Client: The target is thioredoxin: MVKHINQDEFEKEVLNEEGVVVVDFFATWCGPCKMLAPVLDEVQDEMKNVKIVKIDIDENSDKAYEYGVKNIPTIKIFKNGEEITTNVGFVPKNLLKEMIEKTL
The starting minibinder is: MTPKEVIKYVAKFKTEEEQVRQLEILVEEDPEFFDGQLGAPVKSYSEEERKMMLEAFLEFLKKEYLQ

In silico complex, binder last:
Amino acid sequence: MVKHINQDEFEKEVLNEEGVVVVDFFATWCGPCKMLAPVLDEVQDEMKNVKIVKIDIDENSDKAYEYGVKNIPTIKIFKNGEEITTNVGFVPKNLLKEMIEKTL
Amino acid sequence: MTPKEVIKYVAKFKTEEEQVRQLEILVEEDPEFFDGQLGAPVKSYSEEERKMMLEAFLEFLKKEYLQ
Repeated sequence: MVKHINQDEFEKEVLNEEGVVVVDFFATWCGPCKMLAPVLDEVQDEMKNVKIVKIDIDENSDKAYEYGVKNIPTIKIFKNGEEITTNVGFVPKNLLKEMIEKTL
Repeated sequence: MTPKEVIKYVAKFKTEEEQVRQLEILVEEDPEFFDGQLGAPVKSYSEEERKMMLEAFLEFLKKEYLQ
């Protein structure tokens, strides 16, 4: 489904990617993160013009710290390697699609 | 209150619309519970946005606790 990346892949998969990349900072113990996972899968299936990736903050704490991720889930949307917007907490499918569409 | 208690209560209502309406009432009664379940301050969203979040929360609870 949605690709998991590590911090070594972040530059290639997010910063050097042309277009829109949606990054979900999550943890496996996080209830609202579990709610968000199927939403990300649905959005990826419905929107082929965006790339959605996930990064585990426990395994990649340096990257989470670098981007100021203090609460999870946190979604950050990048466009051409530039951070455009951030959403903290669960976001339903329709709102996530709206957030993404605004960046296109 | 717990997620099990919430789904057990709202499942008594026959339509998802009524179940969501009951969740909206519970948000007013105990917003901190929902803040924890959603990972964000539930009252910082518009009423329409909150309704969408609660619809997703209801679906999640049914999957986890009602099979």

Consultant: All the structures and binding outcomes here are computer predictions, not measurements.

Client: In the first round, does L38F/F57Y make the binder less sticky toward the target?

Consultant: No, it is predicted to be stickier, and becomes the current lead. Binder F38 keeps leucine's contact with target M35 and its backbone hydrogen bond to target F90, and now packs against F90 too. Binder Y57 rests on M35 as phenylalanine did. The added aromatic contact may help, but neither swap can be credited alone.

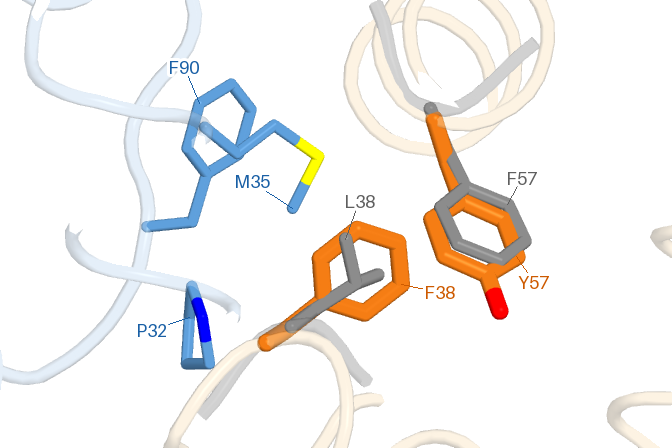
L38F/F57Y near target P32, M35 and F90, with old side chains gray, new ones orange and target residues blue. The close-ups each come from a single predicted structure, whose polar contacts are dashed; some don't hold up in repeat predictions, and the text doesn't count them.

Client: Does M53R favour or disfavour binding?

Consultant: It is predicted to do neither, so methionine stays. Arginine keeps the contact with target P92 and trades packing on F90 for hydrogen bonds to target N87 and the F90 backbone. Binder E49 also leaves target L95, so gains and losses may cancel.

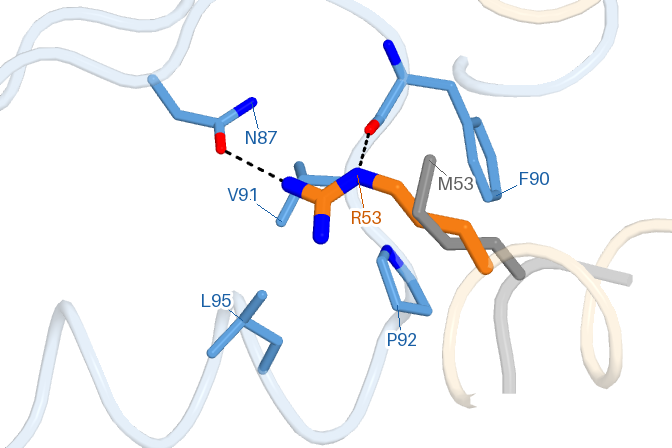
M53R beside target N87, F90 and P92.

Client: Does M52E impair binding?

Consultant: No, it improves predicted binding and joins the current lead. Methionine touched target L95; glutamate instead lies against target P92 and N94 and hydrogen-bonds to the backbone of K93 and N94. Backbone NH groups are often exposed at the start of a helix, which probably suits a carboxylate. Binder Y45 also gains contact with L95, while binder E49 nears the like-charged target E98.

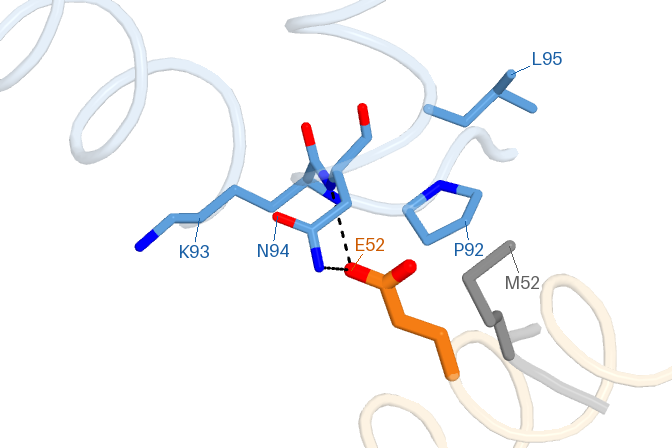
M52E beside target P92, K93, N94 and L95.

Client: Does F38W reduce the binder's hold on the target?

Consultant: Yes, the modelled hold is reduced, so F38 stays. Tryptophan retains target M35 and the backbone hydrogen bond, but no longer packs against target F90. Binder Y45 loses target L95, and binder E52 its bond to target K93. The larger ring may shift how the binder sits.

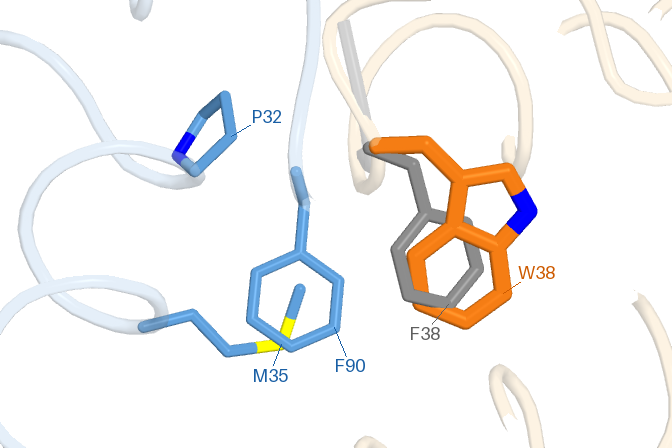
F38W near target P32, M35 and F90.

Client: With E49R, does the binder become less sticky?

Consultant: Yes, it is predicted to be less sticky, and the swap is dropped. Arginine still touches target L95 and replaces the like-charge pairing with a salt bridge to target E98. However, binder Y45 loses both L95 and a hydrogen bond to the target F90 backbone, and binder E52 loses target K93. Those losses seem to outweigh the better charge match.

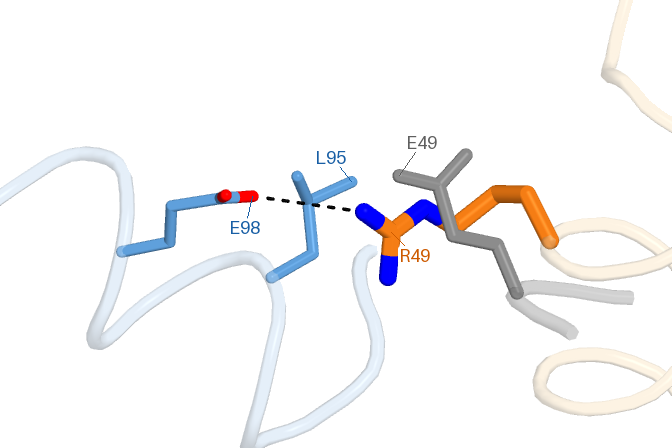
E49R beside target L95 and E98.

Client: Is A56L favourable or unfavourable for binding?

Consultant: It is computed to be unfavourable, so alanine remains. Both side chains touch target F90. With leucine, the binder gains contacts elsewhere with target P92 and G31, but its E52 loses both packing and hydrogen bonding with target N94. Extra bulk may nudge the binder's helix away from that anchor.

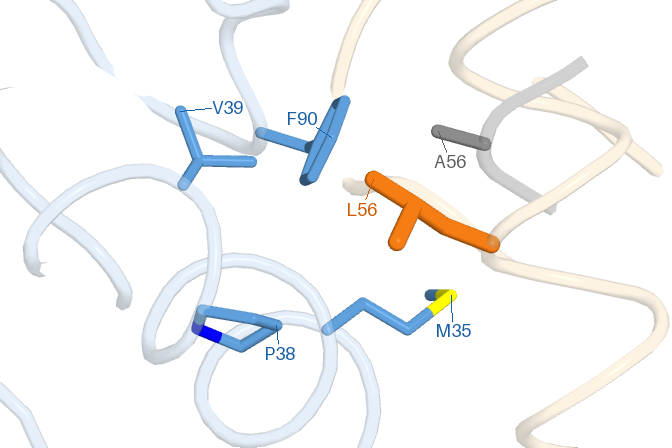
A56L among target M35, P38, V39 and F90.

Client: Does Y45I/E49M impair binding?

Consultant: Yes, predicted binding is impaired, and neither swap is kept. In the binder's loop, tyrosine reached target F90 and L95, whereas isoleucine makes no lasting contact. Binder M49 still touches L95 and removes the like charge near target E98, but binder E52 loses both bonds to the target backbone. This round alone cannot separate the two swaps.

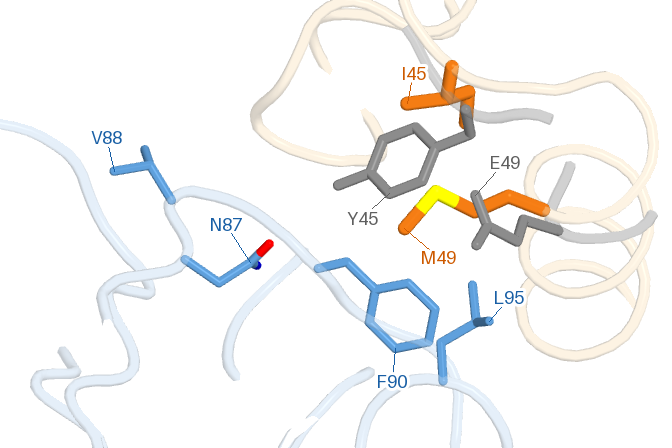
Y45I/E49M near target N87, V88, F90 and L95.

Client: Does P31G loosen the binder's hold?

Consultant: No, the predicted hold is about the same, and the current lead keeps proline. Neither residue at this binder position makes steady contact with the target, which probably explains why little changes.

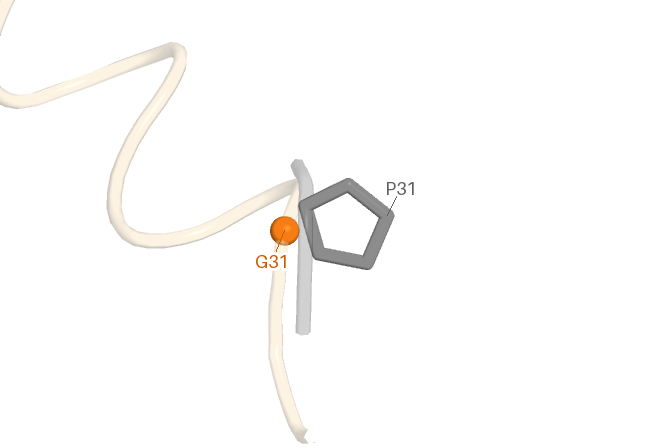
P31G, with no target residue close enough to be drawn.

Client: Is the G39M/E52D variant less sticky?

Consultant: No, it is expected to be about equally sticky, and is not carried forward. Where glycine only grazed the target, binder M39 packs against target P32 and N71. Aspartate, shorter than glutamate, loses the backbone bonds to target K93 and N94. Elsewhere, binder E64 gains a salt bridge to target K34, while binder Y45 and E49 lose their respective links to target F90 and L95. The swaps may offset each other.

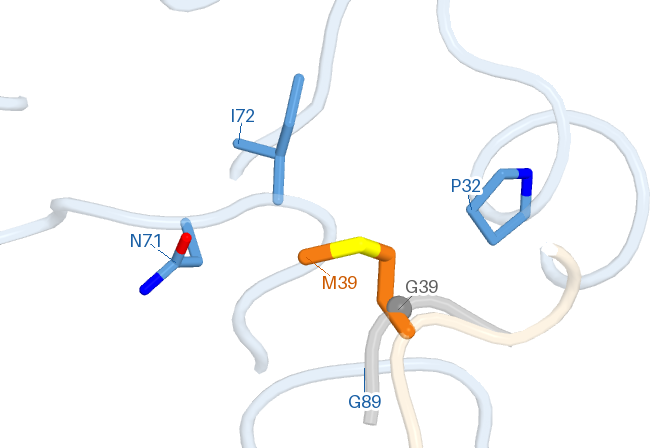
G39M near target P32, N71, I72 and G89.

Client: Does E52Q/F60L favour or disfavour binding?

Consultant: It strongly disfavours predicted binding and is discarded. Glutamine removes the charge facing the backbone of target K93 and N94, and leucine removes the ring lying against target K34 and M35. The variant cannot be placed reliably on the target, so its contacts cannot tell us which change matters more.

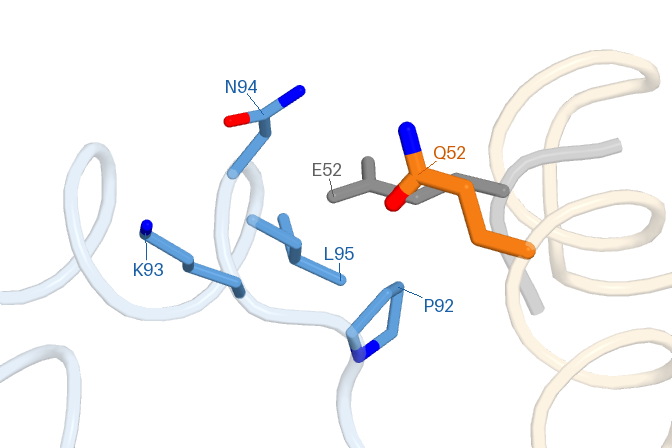
E52Q beside target P92, K93, N94 and L95.

Client: Does G36F/A56M impair binding?

Consultant: Yes, modelled binding is severely impaired, so the current lead stands. Binder F36 merely brushes target P32, as glycine did. Binder M56 extends beyond target F90 to V39 and K93, while binder E52 loses its bond to K93 and Y45 leaves target L95. Crowding at position 56 would agree with A56L, though G36F may contribute.

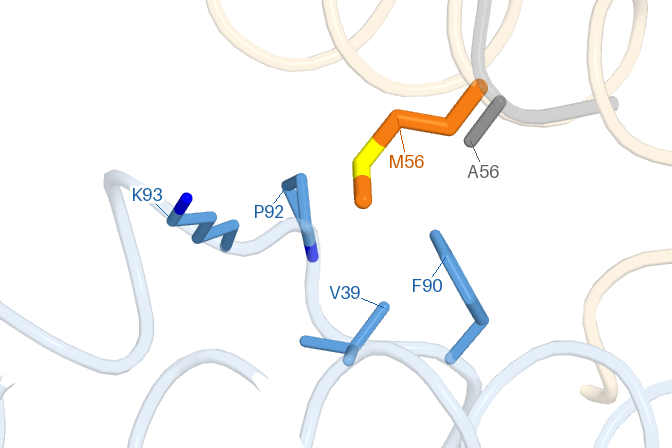
A56M among target V39, F90, P92 and K93.

Client: Does M53D reduce how well the binder holds on?

Consultant: Yes, the predicted hold is greatly reduced, and M53 stays. Methionine covers target F90 and P92; with aspartate, no trustworthy bound arrangement emerges. Since arginine was tolerated in an earlier round, this position may need a long side chain with some greasy surface, which a short carboxylate lacks.

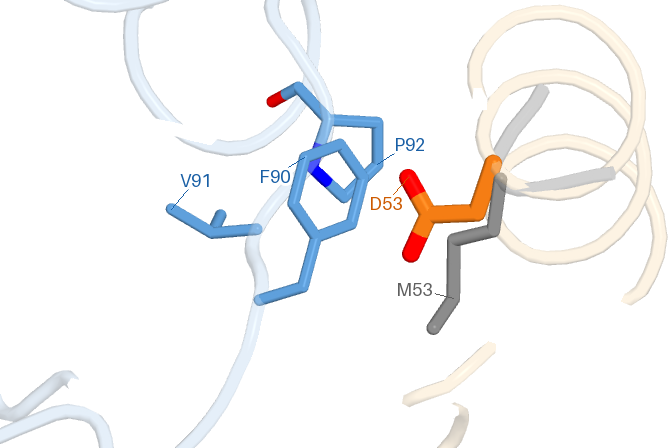
M53D laid onto the earlier design's pose, near target F90, V91 and P92.

Client: Does F38M leave the binder less sticky?

Consultant: No, it is computed to be about as sticky, and F38 is retained. Methionine reproduces the packing against target M35 and F90 and the backbone bond to F90. A flexible hydrophobic chain apparently serves here as well as a ring.

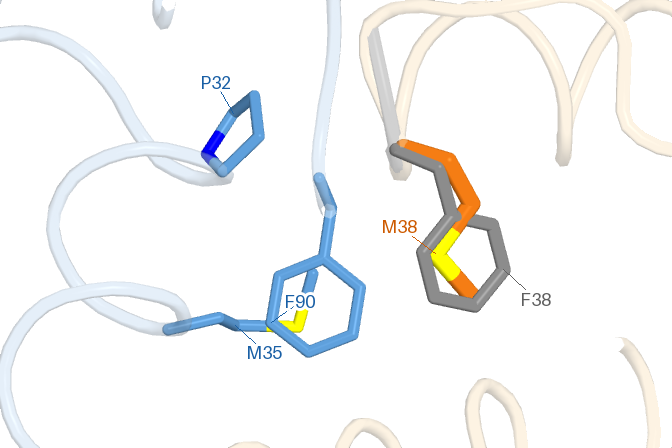
F38M near target P32, M35 and F90.

Client: Does E52R work for or against binding?

Consultant: It works against predicted binding, so glutamate stays. Arginine touches target N94 and L95 and forms a salt bridge with target E98, but gives up P92 and the backbone bonds to K93 and N94. Binder F60 also loses target K34. Arginine's side chain cannot accept hydrogen bonds from backbone NH groups, which may be the difficulty.

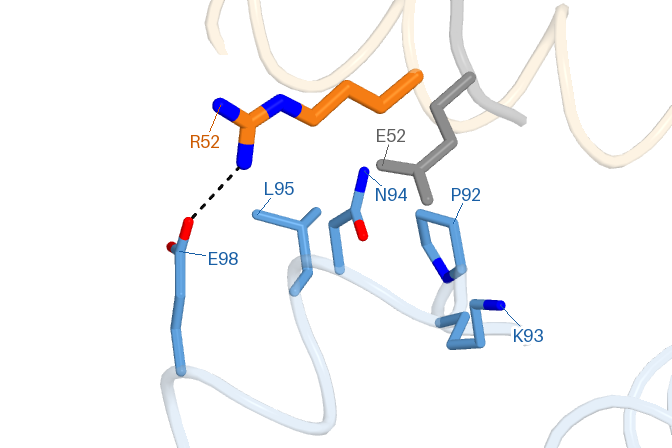
E52R near target K93, N94, L95 and E98.

Client: Does Y45I on its own impair binding?

Consultant: Yes, binding is predicted to suffer, and Y45 remains. Isoleucine loses tyrosine's hydrogen bond to the target F90 backbone and its contact with target L95, and binder E52 lets go of target K93. The shorter, branched chain probably cannot reach from the loop. This swap could therefore account for the Y45I/E49M result.

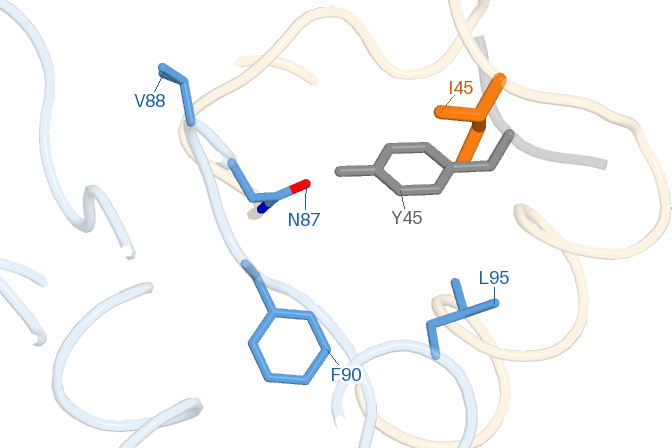
Y45I near target N87, V88, F90 and L95.

Client: Does E49Y weaken the binder's hold?

Consultant: No, the predicted hold becomes far firmer, making this the current lead. Glutamate touched target L95 but placed a negative charge near target E98. Tyrosine spreads across target P92, N94 and L95 and hydrogen-bonds to E98. Broader packing and relief of repulsion probably both help, even though binder Y45 loses its bond to the target F90 backbone.

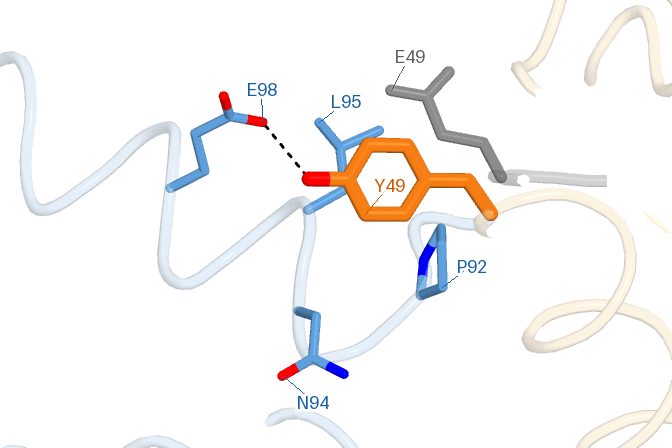
E49Y beside target P92, N94, L95 and E98.

Client: Which design is best overall?

Consultant: The one carrying L38F/E49Y/M52E/F57Y, which is predicted to bind far better than the start, with a confidently modelled interface: MTPKEVIKYVAKFKTEEEQVRQLEILVEEDPEFFDGQFGAPVKSYSEEYRKEMLEAYLEFLKKEYLQ

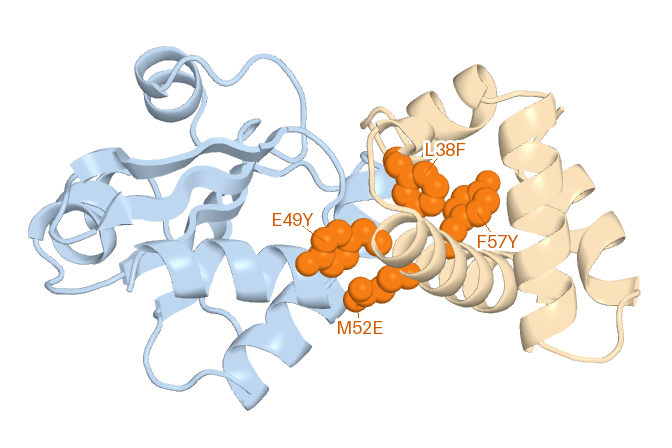
The whole final complex, with the target pale blue, the binder pale orange and side chains that differ from the start as orange spheres.

Client: What does this target want from a binder?

Consultant: The predictions favour hydrophobic cover over target M35, F90, P92 and L95, with well-placed hydrogen bonds alongside. On the binder, that means phenylalanine or methionine at 38, tyrosine at 45 to reach L95, and a long side chain such as methionine at 53. Tyrosine at 49 combines packing with a bond to target E98, and glutamate at 52 engages the backbone of target K93 and N94. A small alanine suits position 56. Binder Y57 and F60 cover target M35, with F60 also on K34, though neither position is varied alone.

The predictions disfavour tryptophan at 38, extra bulk at 56, isoleucine at 45, aspartate at 53 and the E52Q/F60L pair. They also disfavour arginine at 49 or 52, where a salt bridge to target E98 comes at the expense of packing and hydrogen bonds to the target's backbone.